Designing a minibinder for a sugar phosphate isomerase/epimerase

The target was a sugar phosphate isomerase/epimerase from Verrucomicrobiota.

Target sequence: MITRRQFLGTLPAAALLPSLSHSAVAAESFRLRYILSSAMYGEMPLADILPEASKTGAEAIDIWCRVHGNQREQITEMGDAAFEALLEKNNVRLGVSTRYPLGPFKLQEEMAWVKKMGGKIVLCGSSGPKEPEGAEAKAAVQKFLEDMKPHVAKAEELGVTIAIENHDKQALFHPDSLRYFAEFNRSKNLGVAFAPHHLHRWEDQIPTLLRELGSHQIPFIYFQEHSEAIRNKVAKEIEMQQMPGFGGGLDYRPIVKVLREIQYAGYVEIFMHPTPRGIPILPTVPEITAAINKSREYIERCLKQTV

Starting binder: SSPEEIEEYAQQLAEQFFKFYKSISKETGITNKEEILEQMLEMIDLEDLDEEVLSILLKLVFK

Predicted structure:
């Protein structure tokens, strides 16, 4: 009796207000969930990187291994307990382990480690023929998903997600392959690490591809731009154009507009590749953090402009 | 690039290779240097890698 009266007496004030449109309310409250890449800092000590997560608005850390960085190897050396203590000290959680050297068929031990550390995602590239289109893309994606079955089953068991980056020179690259992935993938524990910079030849298709995949198939998005500096040594100011808002020319307004529309719930990561791989993008921690925040300010302006 | 810059870069890549070899061979059990070097060079993904740099790198890795 008290329970029934208690329940009725606690009716939420929302019962007295007209319902707002779910779509309109969600659009205005939408926010991007940033994650910080350890690779942006090269081989700097993890203890110097983790404090920067809060300064960049990041909720979590994306841990990279060699050759793009070495923080995964630093964790192996210090041990899991010391890593957990650093995460707690800095109020940062593990989000992603990025493991291109293991992927996609050697991930099962790393997935278990990610689960143990409270993380969510292992990230790598695809396997198969290079840059297939049309019928070849369909066959390549079907074979890739077949070969992934035991690894996806392990991911499902652990509650961890495998994120496959669409990447040049790989099987998951062309828009055809992304569309076949969206059509054929049946697991919530397998998705795309969406890389718009690898779609520079199809920039006008990026919003449509994001809609076709939907938030549920995109656990992670790189915020990066295409640049010749990805593969060529150039002046630093040109190299920095890989970062959004540094003059590279990719308009992020259509991208973040779609992310709001689909209520994207995954991570976003501001990123670039230095030349050579494995060095920090700039000489000091404060400079790297400031560059990331310059891009974040640009992205947030784009998001405000698309309401 | 000067001969000194070429030598320095090749030595830098070789140092990167031996660090990568140590960690990835332990983790995966793959010990073939040629296979691991090919994987490293794919991840570095440079179109402008100087042939002299590559030649010196190969000598350092397989000496």
């Amino acid at each position: 009796m008290i329970t029934r009266r208690q329940f009725l007496g606690t009716l939420p004030a929302a019962a007295l207000l007209p319902s707002l449109s779910h779509s309109a309310v969600a659009a205005e409250s939408f926010r991007l969930r940033y994650i910080l890449s350890s690779a942006m800092y090269g081989e700097m000590p993890l203890a110097d990187i983790l404090p920067e997560a809060s300064k960049t608005g990041a909720e979590a850390i994306d841990i990279w291994c060699r050759v793009h960085g070495n923080q995964r190897e630093q964790i192996t050396e210090m041990g899991d307990a010391a890593f957990e203590a650093l995460l707690e000290k800095n109020n940062v959680r593990l989000g992603v382990s990025t493991r291109y050297p293991l992927g996609p068929f050697k991930l099962q031990e790393e997935m278990a480690w990610v689960k143990k550390m409270g993380g969510k995602i292992v990230l790598c590239g695809s396997s198969g023929p290079k840059e297939p289109e049309g019928a070849e893309a369909k066959a390549a994606v079907q074979k890739f998903l077949e070969d992934m079955k035991p690894h996806v089953a392990k991911a499902e068991e652990l509650g961890v997600t495998i994120a496959i980056e669409n990447h040049d020179k790989q099987a998951l690259f062309h828009p055809d392959s992304l569309r076949y992935f969206a059509e054929f993938n049946r697991s919530k524990n397998l998705g795309v690490a969406f890389a718009p910079h690898h779609l520079h030849r199809w920039e006008d298709q990026i919003p449509t591809l994001l809609r076709e995949l939907g938030s549920h198939q995109i656990p992670f998005i790189y915020f990066q731009e295409h640049s010749e500096a990805i593969r060529n040594k150039v002046a630093k100011e040109i190299e920095m154009q890989q970062m959004p808002g540094f003059g590279g020319g990719l308009d992020y307004r259509p991208i973040v507009k779609v992310l709001r529309e689909i209520q994207y719930a995954g991570y976003v990561e501001i990123f670039m590749h230095p030349t050579p791989r494995g060095i920090p993008i700039l000489p000091t921690v404060p400079e790297i953090t400031a560059a990331i925040n310059k891009s974040r300010e640009y992205i947030e302006r784009c998001l405000k402009q698309t309401v | 690039s000067s001969p000194e810059e070429i030598e320095e870069y090749a030595q830098q890549l070789a140092e990167q290779f031996f660090k990568f070899y140590k960690s990835i061979s332990k983790e995966t059990g793959i010990t073939n240097k040629e296979e691991i070097l090919e994987q490293m060079l794919e991840m570095i993904d440079l179109e402008d890698l100087d042939e002299e740099v590559l030649s010196i790198l190969l000598k350092l890795v397989f000496k």

All structures were computer models, and binding effects were predicted from them rather than measured.

1. The first variant combined Q16E, Q39I, M43E and D45G. Binder Q16 and Q39 had hydrogen-bonded to the target backbone at R277 and P101, respectively. M43 had rested on target V67, H68 and P101, and D45 had formed salt bridges with target K169 and R231. Predicted affinity fell, so the starting binder remained the working design. E16 paired with target R66, but this probably could not repay the loss of those hydrogen bonds and salt bridges.

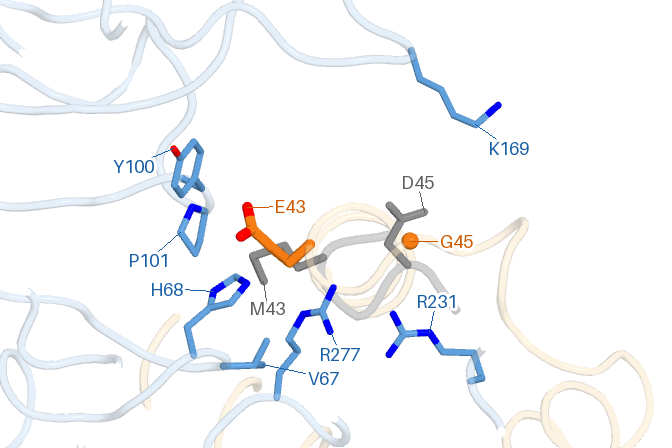
M43E and D45G near target H68, P101, K169 and R231, with old side chains gray, new ones orange and target residues blue. In every panel, a dashed line is a polar contact in that particular model; some don't hold up in repeat predictions, and the text doesn't count them.

2. E27S shortened a first-helix glutamate that paired with target R99 and lay against L102. Computed binding went down. Serine still hydrogen-bonded to R99, but the missing charge and L102 contact apparently outweighed any relief from repulsion by target E110.

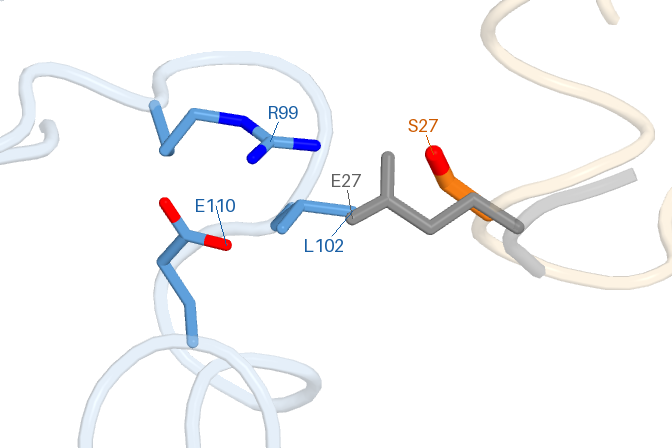
E27S beside target R99, L102 and E110.

3. Q12F, F20V, I44V and L46I came next. Binder F20 had covered target R66, V67 and P101, and L46 had met target R231; the other two made little contact. Predicted affinity fell sharply. F12 reached target P276, but V20 only grazed the target and I46 lost contact, suggesting too much packing had been sacrificed.

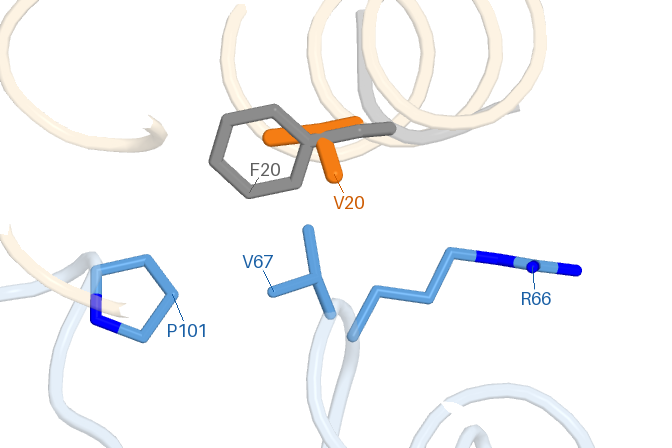
F20V beside target R66, V67 and P101.

4. I24M, T28Y, E47Q and D48A altered the first helix and the loop following the second. Binder I24, T28 and E47 had touched target P101, K106 and R231, respectively, while D48 was peripheral. Computed binding went down steeply. Y28 found target L102, but M24 only brushed P101 and the loop lost its backbone hydrogen bond to R231. Either loss may have contributed.

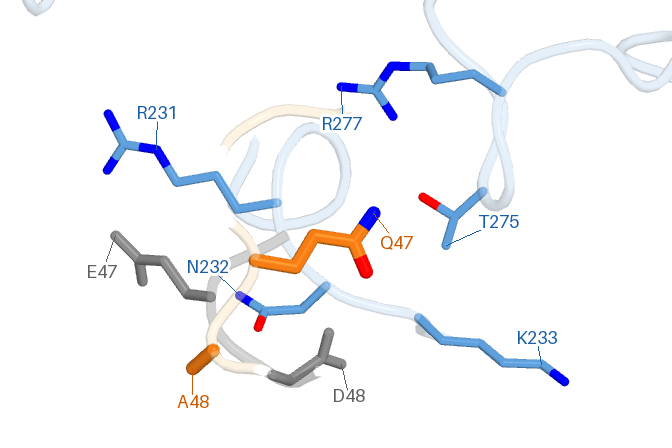
E47Q and D48A near target R231 and N232.

5. F20Y, M40T and D48S changed two binder residues resting on target V67, plus the peripheral D48. Predicted affinity fell greatly, and the binder could not be placed reliably. Adding hydroxyl groups around a nonpolar valine may have been costly, but no contacts were available to support this.

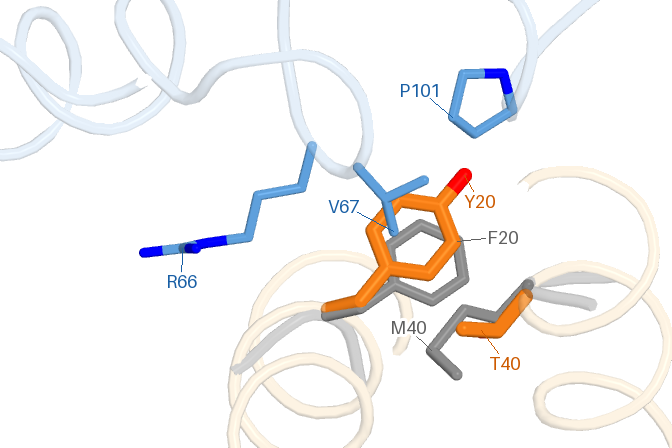
F20Y and M40T laid onto the earlier design's pose, near target R66, V67 and P101.

6. I44M replaced a second-helix residue that only skimmed target V67 and R277. Computed binding went up, and this became the working design. The longer, unbranched methionine settled against both residues, probably filling space that isoleucine could not reach. Nearby, binder E47 traded its backbone bond to target R231 for a salt bridge with K169.

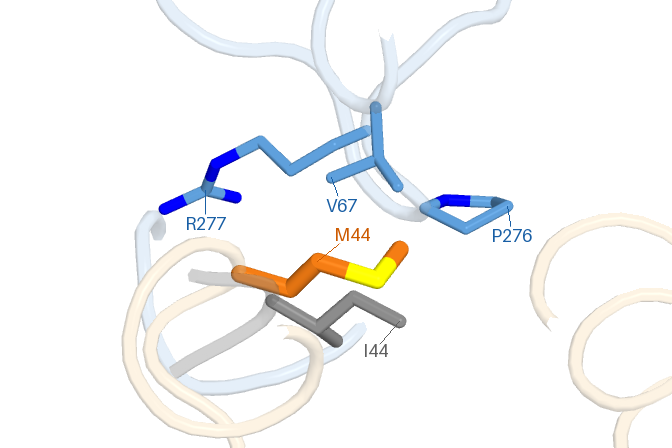
I44M beside target V67, P276 and R277.

7. Q39M replaced the glutamine that hydrogen-bonded to the backbone of target P101. Predicted affinity was essentially unchanged, and the mutation was not kept. Methionine lay against the proline instead, apparently an even exchange of a polar contact for a nonpolar one.

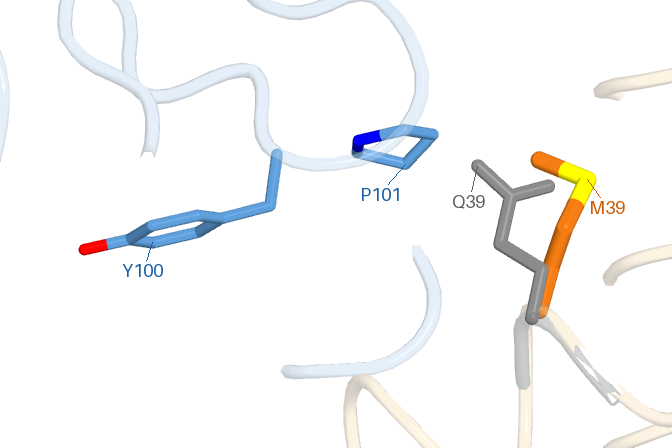
Q39M beside target Y100 and P101.

8. K19E, F20D and S23H altered three binder residues around target R66: K19 and F20 had pressed against it, and S23 had grazed it. Computed binding went down markedly. D20 gained a salt bridge to R66 and H23 a hydrogen bond to target E73. However, both new carboxylates sat near target E43, and binder positions 20 and 24 lost target P101, so repulsion and poorer packing were plausible causes.

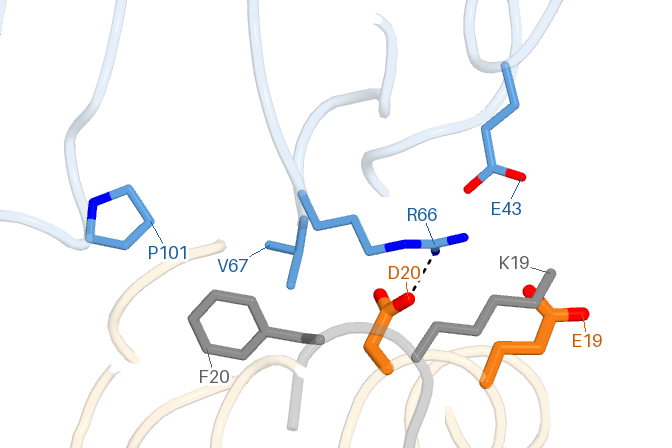
F20D and K19E near target E43, R66, V67 and P101.

9. F20T alone removed the ring spanning target R66, V67 and P101. Predicted affinity fell. Threonine kept the first two contacts but missed P101, and binder Q39 lost its hydrogen bond there. In this setting, the ring seemed to help secure the proline.

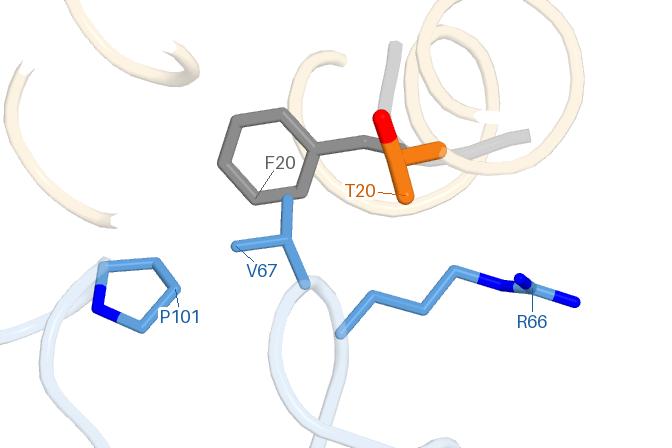
F20T beside target R66, V67 and P101.

10. Y9V, S23L, M43A and E47K were tested together. Binder M43 had spanned target V67, Y100 and P101, and E47 had paired with target K169; Y9 and S23 made only light contact. Computed binding went far down, with no dependable model of the complex. Trimming the methionine and reversing the charge were possible, unconfirmed causes.

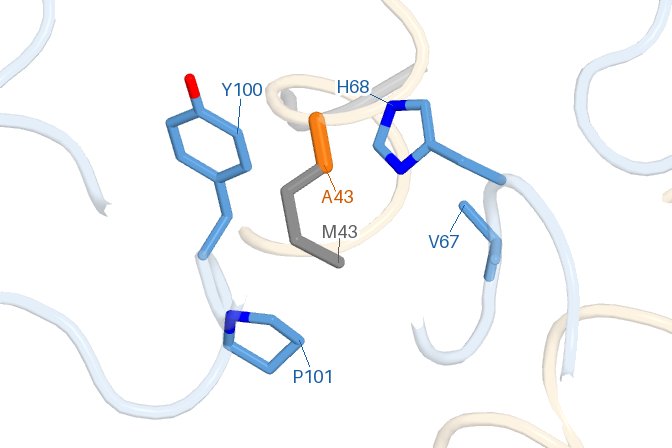
M43A beside target V67, H68, Y100 and P101.

11. The next variant carried E42Q, M44K, D45E and E47K. Binder E42 had no regular partner, but M44 had touched target V67 and R277, while D45 and E47 had paired with target R231 and K169. Predicted affinity fell steeply. The binder shifted to another pose in which none of the four held contact, perhaps because the basic target patch repelled the lysines.

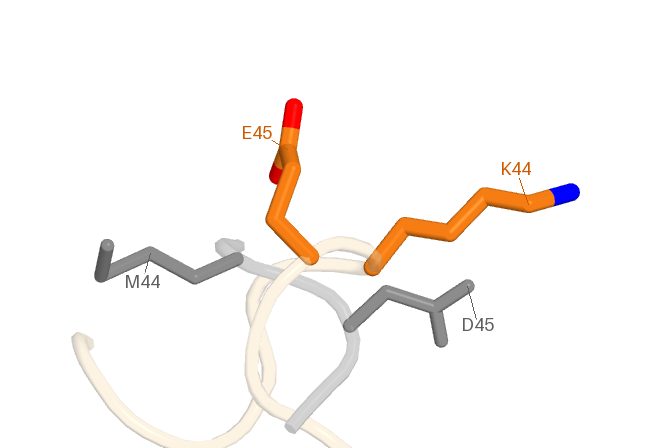
D45E and M44K, with the old binder laid onto the new pose and no target residue close enough to draw.

12. I24Y, Q39M and M40F changed two binder residues touching target P101 and, at position 40, one touching target V67. Computed binding went up, and all three entered the working design. Y24 and M39 lay against P101, and F40 against V67. Since Q39M alone had been neutral, fuller packing by the rings was a likely explanation, though neither was tested separately.

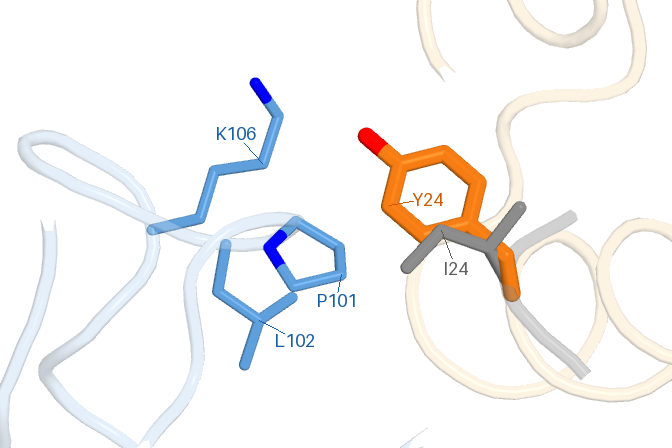
I24Y beside target P101, L102 and K106.

13. F20H, E27D and M39I altered two binder residues resting on target P101 and the glutamate paired with target R99. Predicted affinity fell. Those contacts survived, but H20 lost target R66 and the shorter D27 lost target L102. Binder Q16 and M44 also let go of target R277, so the cost may have been spread across several sites.

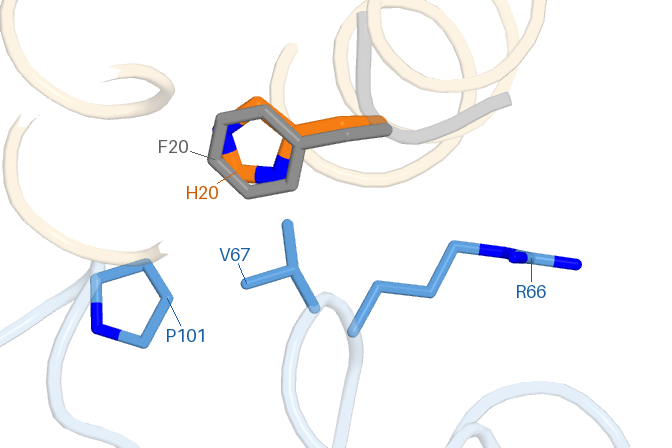
F20H beside target R66, V67 and P101.

14. F20A, E27G, M44L and D45G followed. Binder F20 and M44 had both met target V67, while E27 had formed a salt bridge with target R99, and D45 with R231 and R277. Computed binding went down heavily, and no trustworthy placement emerged. Losing a ring and two carboxylates probably removed too much, and glycine may also have loosened the first helix.

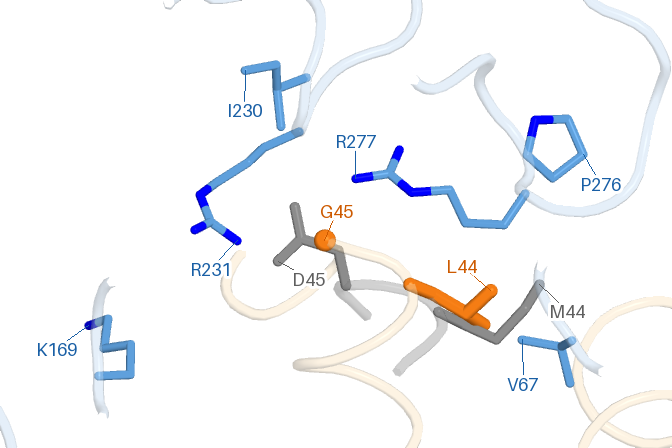
M44L and D45G near target V67, K169, R231 and R277.

15. Q16N, F20T, I36V and L46F were combined. Binder Q16 had bonded to the backbone of target R277, and F20 had covered target R66, V67 and P101; I36 and L46 had no lasting contacts. Predicted affinity rose, and all four joined the working design. N16 hydrogen-bonded to R66 and the backbones of V67 and R277, T20 kept R66 and V67, and F46 brushed target K169 and R231. Binder Q12 and L13 also reached target P276. F20T alone had been unfavorable, so the new bonds may have compensated, or binder Y24, M39 and F40 may have made the ring dispensable.

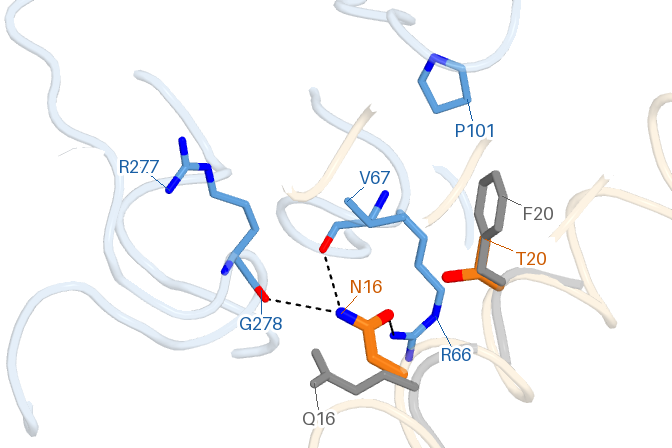
Q16N and F20T near target R66, V67, P101 and R277.

16. Y24Q exchanged a ring lying on target P101 for an amide. Computed binding went down, and tyrosine was retained. Q24 still touched P101 and hydrogen-bonded to target E73 and the R66 backbone, but binder M39 lost P101 and M43 lost target H68. The added bonds apparently did not offset the disturbed packing.

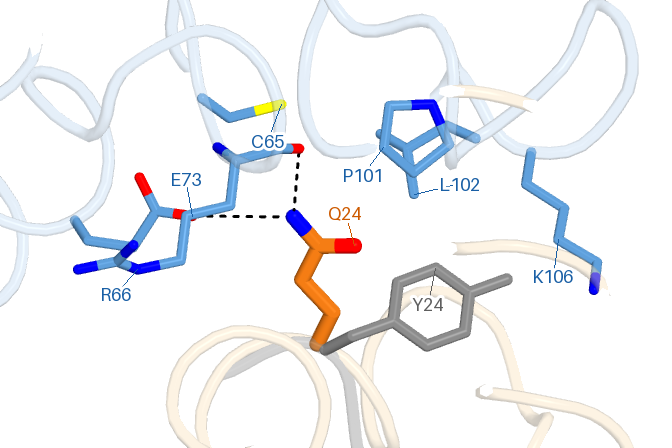
Y24Q beside target R66, E73 and P101.

The best design was variant 15, with predicted affinity far above the start. It carried Q16N, F20T, I24Y, I36V, Q39M, M40F, I44M and L46F.

Final binder: SSPEEIEEYAQQLAENFFKTYKSYSKETGITNKEEVLEMFLEMMDFEDLDEEVLSILLKLVFK

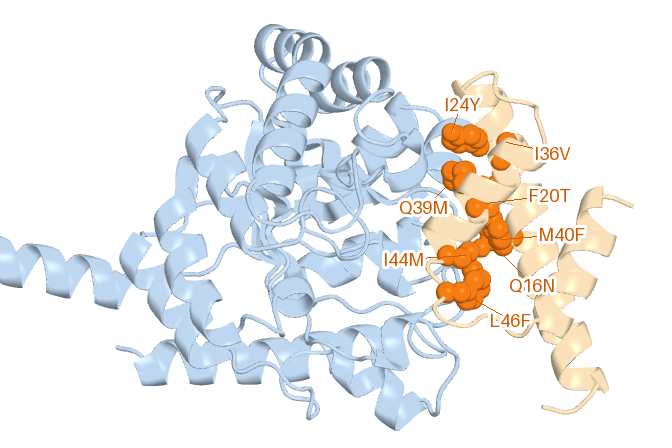
The final complex, with the target pale blue, the binder pale orange and side chains that differ from the start as orange spheres.

Overall, the predictions favored generous nonpolar packing around target V67 and P101: aromatic rings at binder positions 24 and 40, and methionines at 43 and 44, of which M44 had the most direct support. Position 39 accepted glutamine or methionine. Position 20 preferred phenylalanine to threonine in a direct comparison, and threonine succeeded only alongside other mutations, including a hydrogen-bonding asparagine at 16.

Around this core, the predictions favored acidic binder residues: glutamate at 27 for target R99, and aspartate at 45 for target K169, R231 and R277. They disfavored shortening binder E27 or replacing Y24 with glutamine. On the weaker evidence of combined mutations, they also argued against acids at binder positions 19 and 20, lysines at 44 and 47, alanine at 43 and glycine at 45.